# Tuning a helical minibinder against a Sphaerochaeta DUF1801 protein

The site on this DUF1801 domain-containing protein from Sphaerochaeta posed a mixed chemical problem. Aromatic rings and methionines lay among charged and polar groups, spread over helices, strands and loops. A binder had to cover greasy surface without leaving buried polar groups short of partners.

Target sequence: MRSEATTVEAYLSELTSEQRSVIEPLRKLILENLPEGIQESMNWGMISYEIPLRSFPDTYNKQPIGYAALSVQKHGFSLYLMPLYMDDKKMVKLQKQSKKLMLGKSCIRFKTLEEIPLDLVAEILRSYTVETYIEAYKNIKGSL

Starting minibinder, 63 residues: SALRRREEDEARDMAPELKALMREQREREERGEPFTEEEKRALRIFYAEVSMNAEDALERALQ

All structures and outcomes were computed rather than measured, with each effect judged by comparing predicted interfaces. Every round tested a variant of the best design so far. Mutations always refer to the binder, and the residues they touched belong to the target.

## Round 1: F35H

Phe35 lay in a loop of the starting binder, which had no reliable placement on the target. With histidine there, predicted affinity was lower. The placement remained uncertain, so no contact could explain the loss.

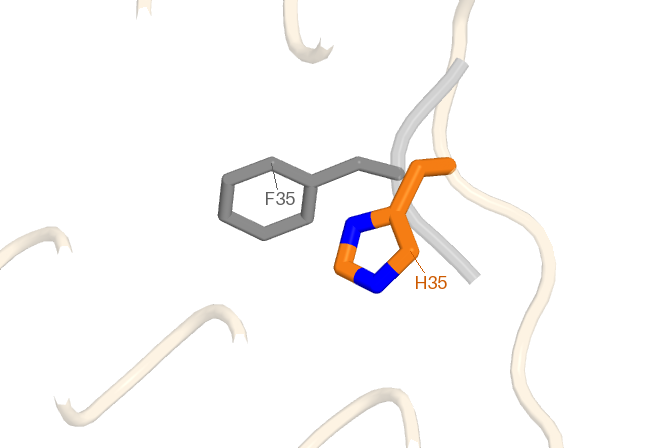
F35H, with the old binder overlaid on the new pose, the old side chain gray and the new orange; target residues, otherwise blue, are too distant to appear. Each close-up shows one of several predicted models, with close polar atoms joined by dashes; the description keeps to bonds found in a majority of the models.

## Round 2: E38W/E55Y

Neither Glu38 in helix 2 nor Glu55 in a loop had identifiable partners. Making both aromatic was expected to reduce affinity. Again there was no dependable pose to interpret, and the starting design was retained.

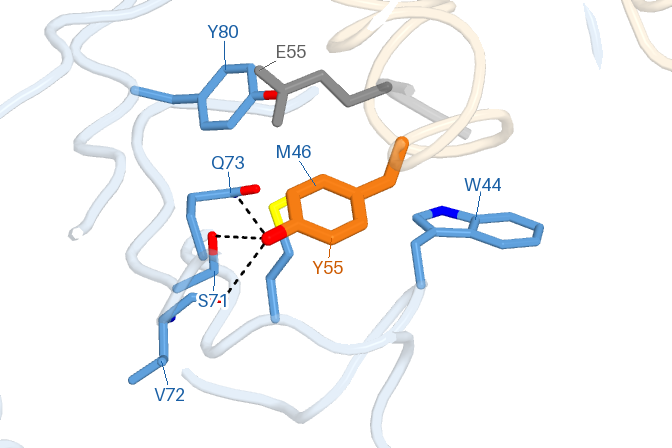
E55Y, with the old binder overlaid on the new pose, near target Trp44, Met46 and Tyr80.

## Round 3: I45V

Ile45 in helix 2, also without assignable contacts, was shortened by one carbon. The variant was predicted to bind far more tightly and became the best design so far. The binder now took a defined position, with Val45 against target Met86 and Ile140. The smaller side chain probably let the helix settle onto this hydrophobic patch.

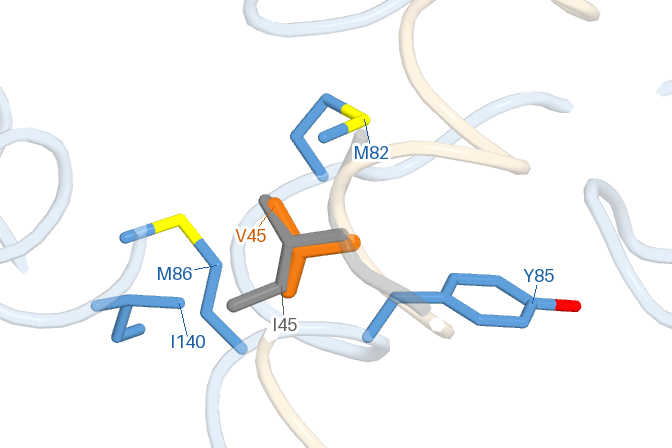
I45V among target Met82, Tyr85, Met86 and Ile140.

## Round 4: D13R/E55G

Asp13 in helix 1 had no consistent partner, while loop residue Glu55 formed a hydrogen bond with target Tyr80 and a salt bridge with Arg109. Predicted affinity was much higher, and both mutations were carried forward.

Arg13 rested against target Asn61, and Gly55 grazed target Arg2. The binder's N-terminus also engaged, its Ser1 bonding to target Glu4 and its Leu3 meeting target Arg2 and Gly45. Removing the glutamate may have allowed better seating, though neither mutation was tested alone.

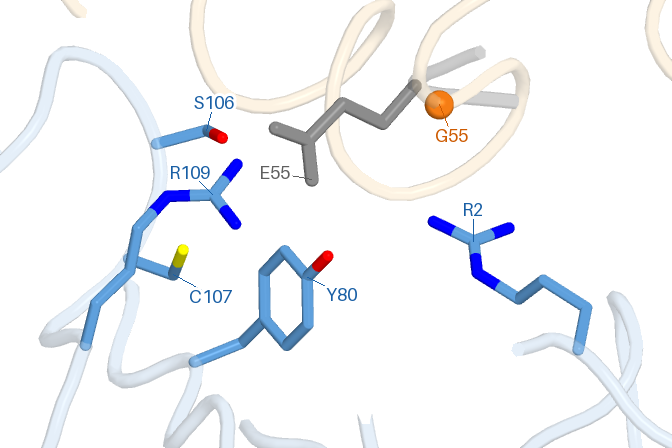
E55G with target Arg2, Tyr80 and Arg109.

## Round 5: R41L/A42Y

In helix 2, Arg41 lay against target Met86 and Ile140 and paired with Asp88, while Ala42 touched target Ile140 and Leu144. The double mutation was predicted to be neutral and was not kept. Leu41 preserved the packing without the salt bridge, and Tyr42 met target Lys141 and Leu144, perhaps offsetting that loss.

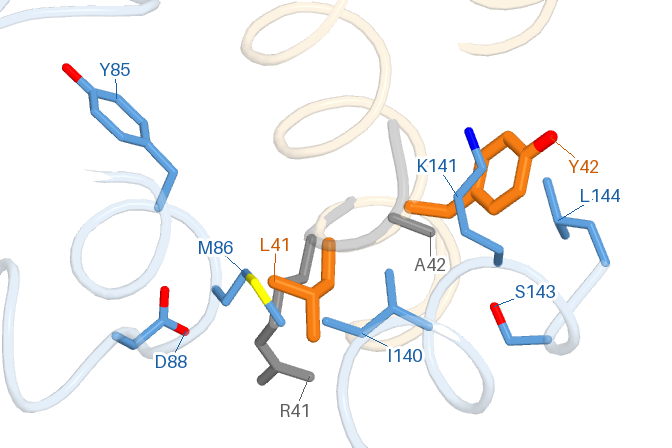
R41L/A42Y with target Met86, Asp88, Ile140, Lys141 and Leu144.

## Round 6: R6M/E49M

Arg6 in helix 1 hydrogen-bonded to target Asn43 and Gln63 and leaned on Trp44. Glu49 in helix 2 touched target Tyr60, hydrogen-bonded to Tyr137 and paired with Lys141. Two methionines left predicted affinity about the same and were not adopted. Met6 still covered target Trp44 and Met49 target Tyr137, suggesting that nonpolar contact could substitute for the polar bonds.

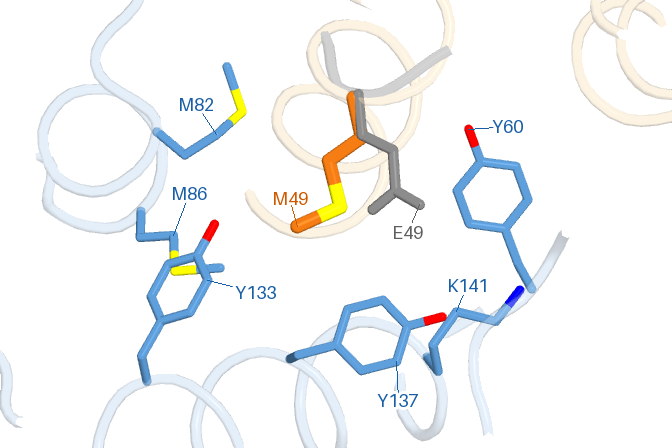
E49M beside target Tyr60, Tyr137 and Lys141.

## Round 7: E39S/N53D

Along helix 2, Glu39 only skimmed target Ser143 and Leu144, whereas Asn53 hydrogen-bonded to target Trp44 and Tyr60 and made a backbone bond with Arg2. Predicted affinity fell sharply, and the binder could no longer be placed reliably. A charge within Asn53's bonding network was the likelier cause, although the mutations were not separated.

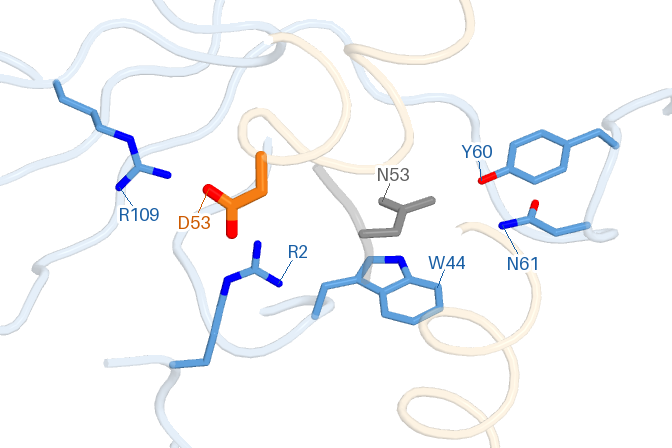
N53D, overlaid on the earlier design's pose, with target Arg2, Trp44 and Tyr60.

## Round 8: F46P

Phe46, within helix 2, contacted target Leu144. The proline variant was predicted to bind far more weakly and had no well-defined pose. Proline lacks a backbone amide hydrogen, so it probably distorted the helix carrying much of the interface.

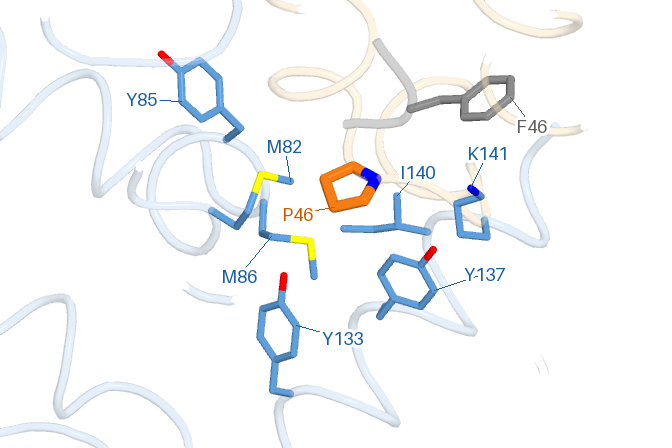
F46P, overlaid on the earlier design's pose, with target Met86, Tyr137 and Ile140.

## Round 9: R6A/M52V

Arg6 engaged target Asn43, Trp44 and Gln63, and Met52 in helix 2 reached target Gly66, Tyr80 and Met82. Shortening both was predicted to be deleterious. Ala6 hardly reached the tryptophan. Val52 kept a backbone bond with target Arg2 and touched Met46 and Tyr80, but lost Gly66 and Met82. Poorer packing at either position could explain the decline.

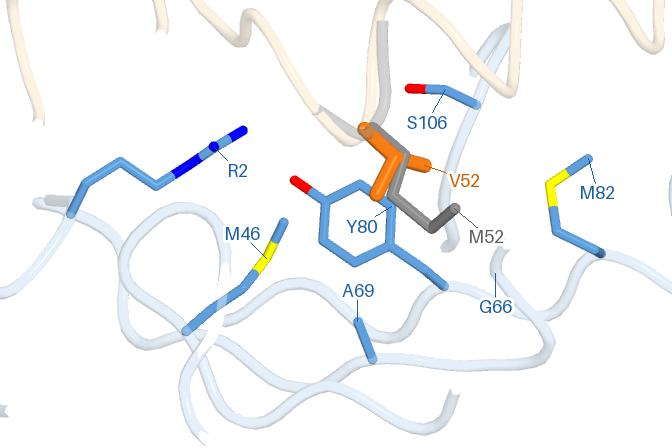
M52V among target Met46, Gly66, Tyr80 and Met82.

## Round 10: R6E/R41A

Two binder arginines were replaced: Arg6, beside target Asn43, Trp44 and Gln63, and Arg41, beside target Met86, Asp88 and Ile140. Predicted affinity was lower. Glu6 retained only the tryptophan contact, and Ala41 merely brushed target Tyr85 and Ile140. Unlike the earlier methionine and leucine, these replacements probably offered too little hydrophobic surface in compensation.

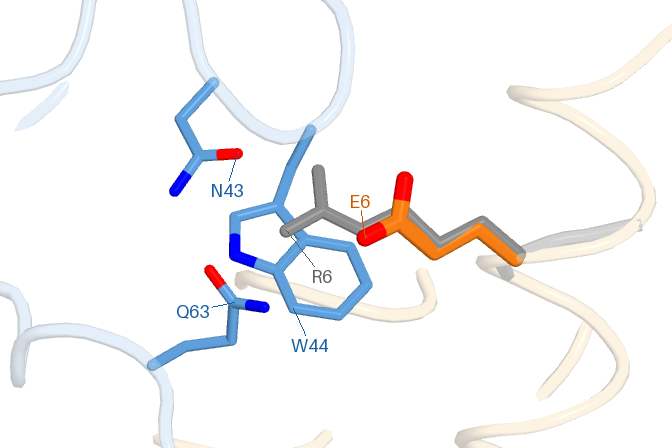
R6E with target Asn43, Trp44 and Gln63.

## Round 11: L21Y/R41H

Leu21 in helix 1 touched target Leu144, and Arg41 spanned target Met86, Asp88 and Ile140. The pair was expected to reduce affinity. Both new residues kept the packing, and His41 traded the salt bridge for hydrogen bonds to the backbone of target Tyr85 and Met86. However, binder Arg44 lost its hold on that tyrosine, which may have outweighed the new bonds.

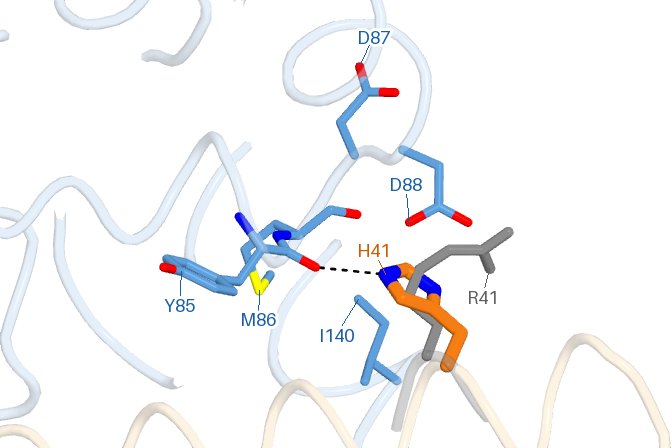
R41H with target Tyr85, Met86, Asp88 and Ile140.

## Round 12: S1R/E49V

The terminal Ser1 hydrogen-bonded to target Glu4, while Glu49 engaged target Tyr60, Tyr137 and Lys141. Weaker binding was predicted for this variant. Arg1 formed a salt bridge with target Glu4, but Val49 reached only target Tyr60. Valine may have been too short, since the tolerated methionine had still contacted target Tyr137.

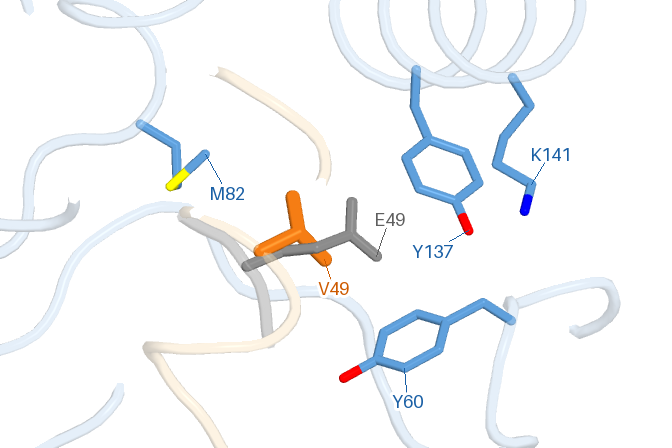
E49V beside target Tyr60, Tyr137 and Lys141.

## Round 13: R13Y/A48V

Arg13 touched target Asn61, and Ala48 in helix 2 nestled among target Met82, Tyr85 and Ser106. The mutations were predicted to be strongly deleterious. Tyr13 found no lasting partner. Val48 kept alanine's neighbours, but the binder shifted and lost N-terminal contacts, suggesting that the branched side chain had too little room.

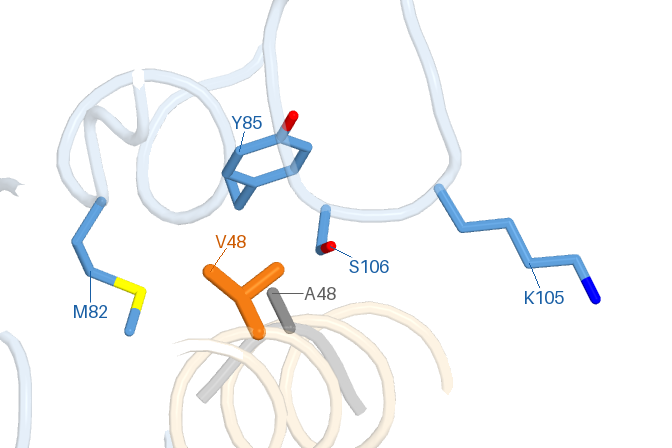
A48V among target Met82, Tyr85, Lys105 and Ser106.

## Round 14: R6E/R44N

Arg6, the partner of target Asn43, Trp44 and Gln63, was mutated along with Arg44 in helix 2. The latter bonded to the backbone of target Tyr85, lay against Tyr85 and Met91, and paired with Asp88. Predicted affinity was much lower. Glu6 kept only the tryptophan, and binder Asn44 had no stable contact. R6E had also appeared in the milder loss of round 10, which pointed to Arg44 as an important anchor.

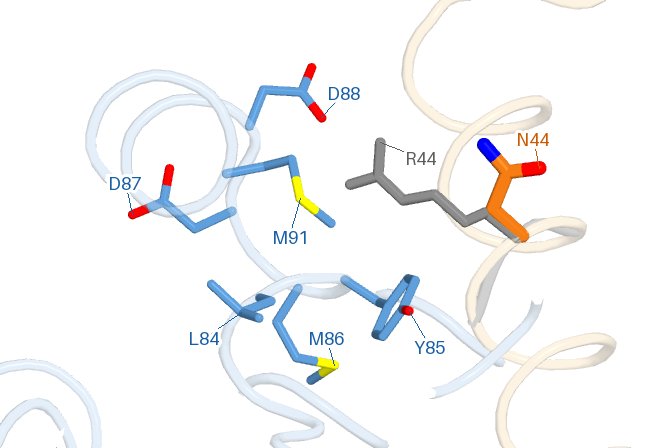
R44N with target Tyr85, Asp88 and Met91.

## Round 15: A2R/R41P

Ala2 in helix 1 grazed target Glu4, and Arg41 contacted target Met86, Asp88 and Ile140. This variant was predicted to bind more weakly. The binder's new Arg2 still scarcely touched the glutamate, while Pro41 retained only target Ile140. Nearby contacts rearranged, consistent with proline disturbing helix 2.

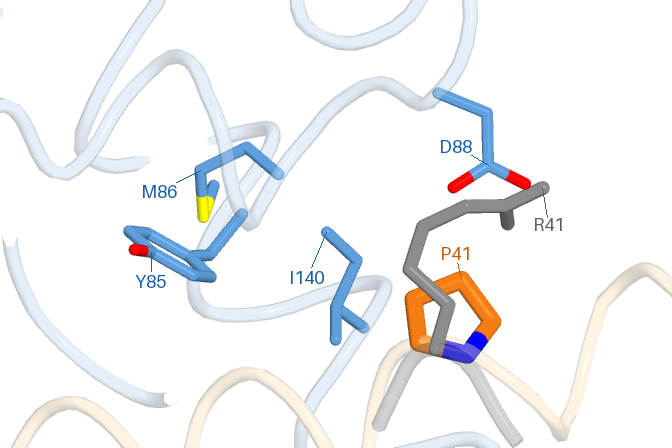
R41P beside target Met86, Asp88 and Ile140.

## Round 16: E39L

Glu39 made only glancing contact with target Ser143 and Leu144. Leucine was predicted to be neutral and was not carried forward. It packed against both residues, and binder Phe46 gained target Lys141, but extra contact at this edge apparently counted for little.

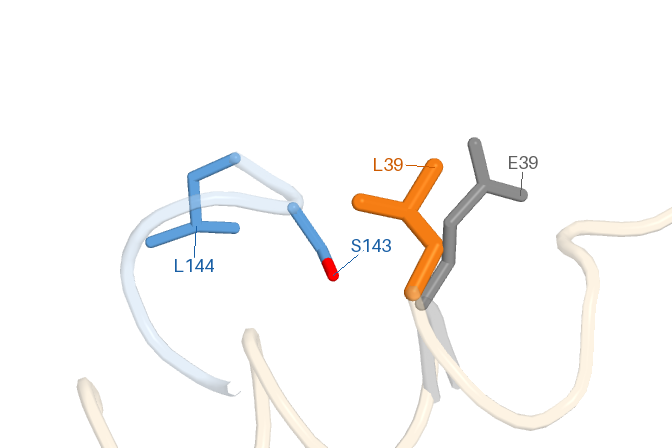
E39L next to target Ser143 and Leu144.

## Round 17: R44T/V50L

In helix 2, Arg44 held target Tyr85, Asp88 and Met91, while Val50 touched target Tyr60. Together, the mutations were expected to reduce affinity. Leu50 kept its partner, but Thr44 retained only packing against target Tyr85. Losing the arginine's salt bridge and hydrogen bond was a plausible cause, in line with round 14.

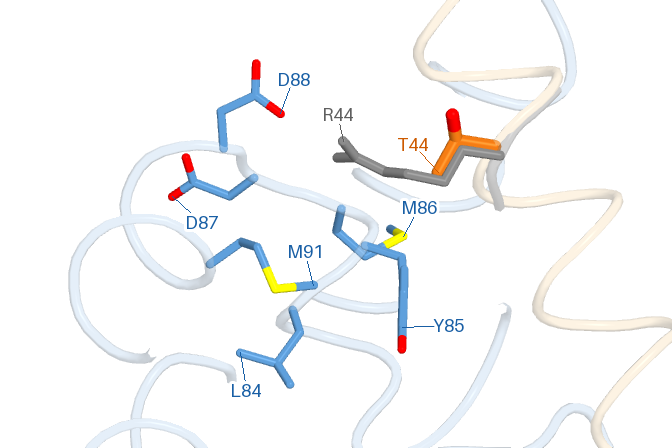
R44T with target Tyr85, Asp88 and Met91.

## Round 18: E7M/M14F

In helix 1, Glu7 formed a salt bridge with target Arg2, and Met14 lay against target Tyr60. The pair was expected to enhance affinity, and both mutations were kept. Met7 packed along target Arg2, while Phe14 covered target Tyr60 and Asn61. Broader packing may have outweighed the lost salt bridge and the lapsed contacts of binder Arg13 with target Asn61 and binder Phe46 with target Leu144. Neither mutation could be credited alone.

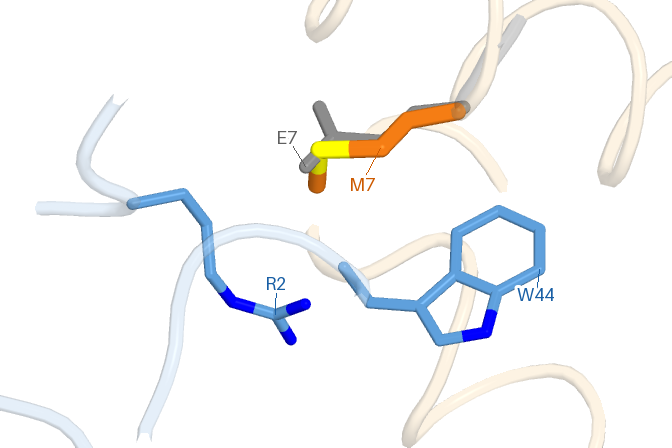
E7M with target Arg2 and Trp44.

## What this target wants from a binder

The best design overall carried E7M/D13R/M14F/I45V/E55G. It had a confidently modelled interface and far higher predicted affinity than the start.

Final sequence: SALRRRMEDEARRFAPELKALMREQREREERGEPFTEEEKRALRVFYAEVSMNAGDALERALQ

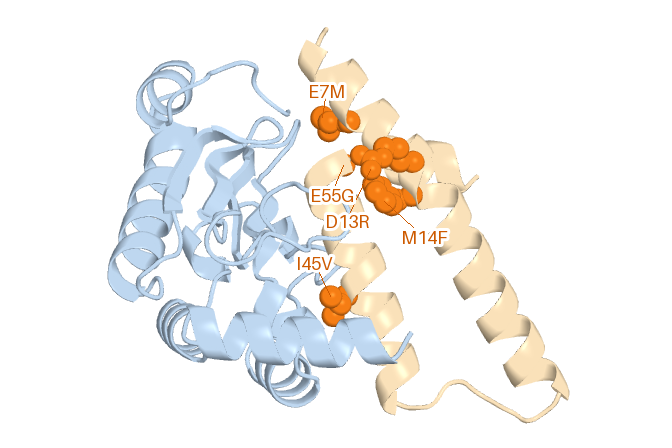
The final complex, with the target pale blue, the binder pale orange and side chains that differ from the start as orange spheres.

On binder helix 2, the predictions favored compact side chains against the target's Met82, Tyr85, Met86 and Ile140: valine at 45, the only gain traced to a single mutation, and probably alanine at 48. Around these, they favored binder Arg44 for its bonds to target Tyr85 and Asp88, the long Met52 for packing, and the neutral Asn53 for hydrogen bonds to target Trp44 and Tyr60.

On helix 1, they favored Met7 together with Phe14 against the target's loops, and Arg13 in combination with Gly55 beyond helix 2. Binder positions 6, 41 and 49 seemed to need reach and packing surface more than their original charges, accepting methionine, leucine and methionine respectively in the pairs tested.

The predictions disfavored proline in helix 2. With less certainty, because the mutations came in pairs, they also disfavored extra bulk at binder position 48, negative charge at 6 or 53, and short side chains at 6, 41, 44, 49 or 52.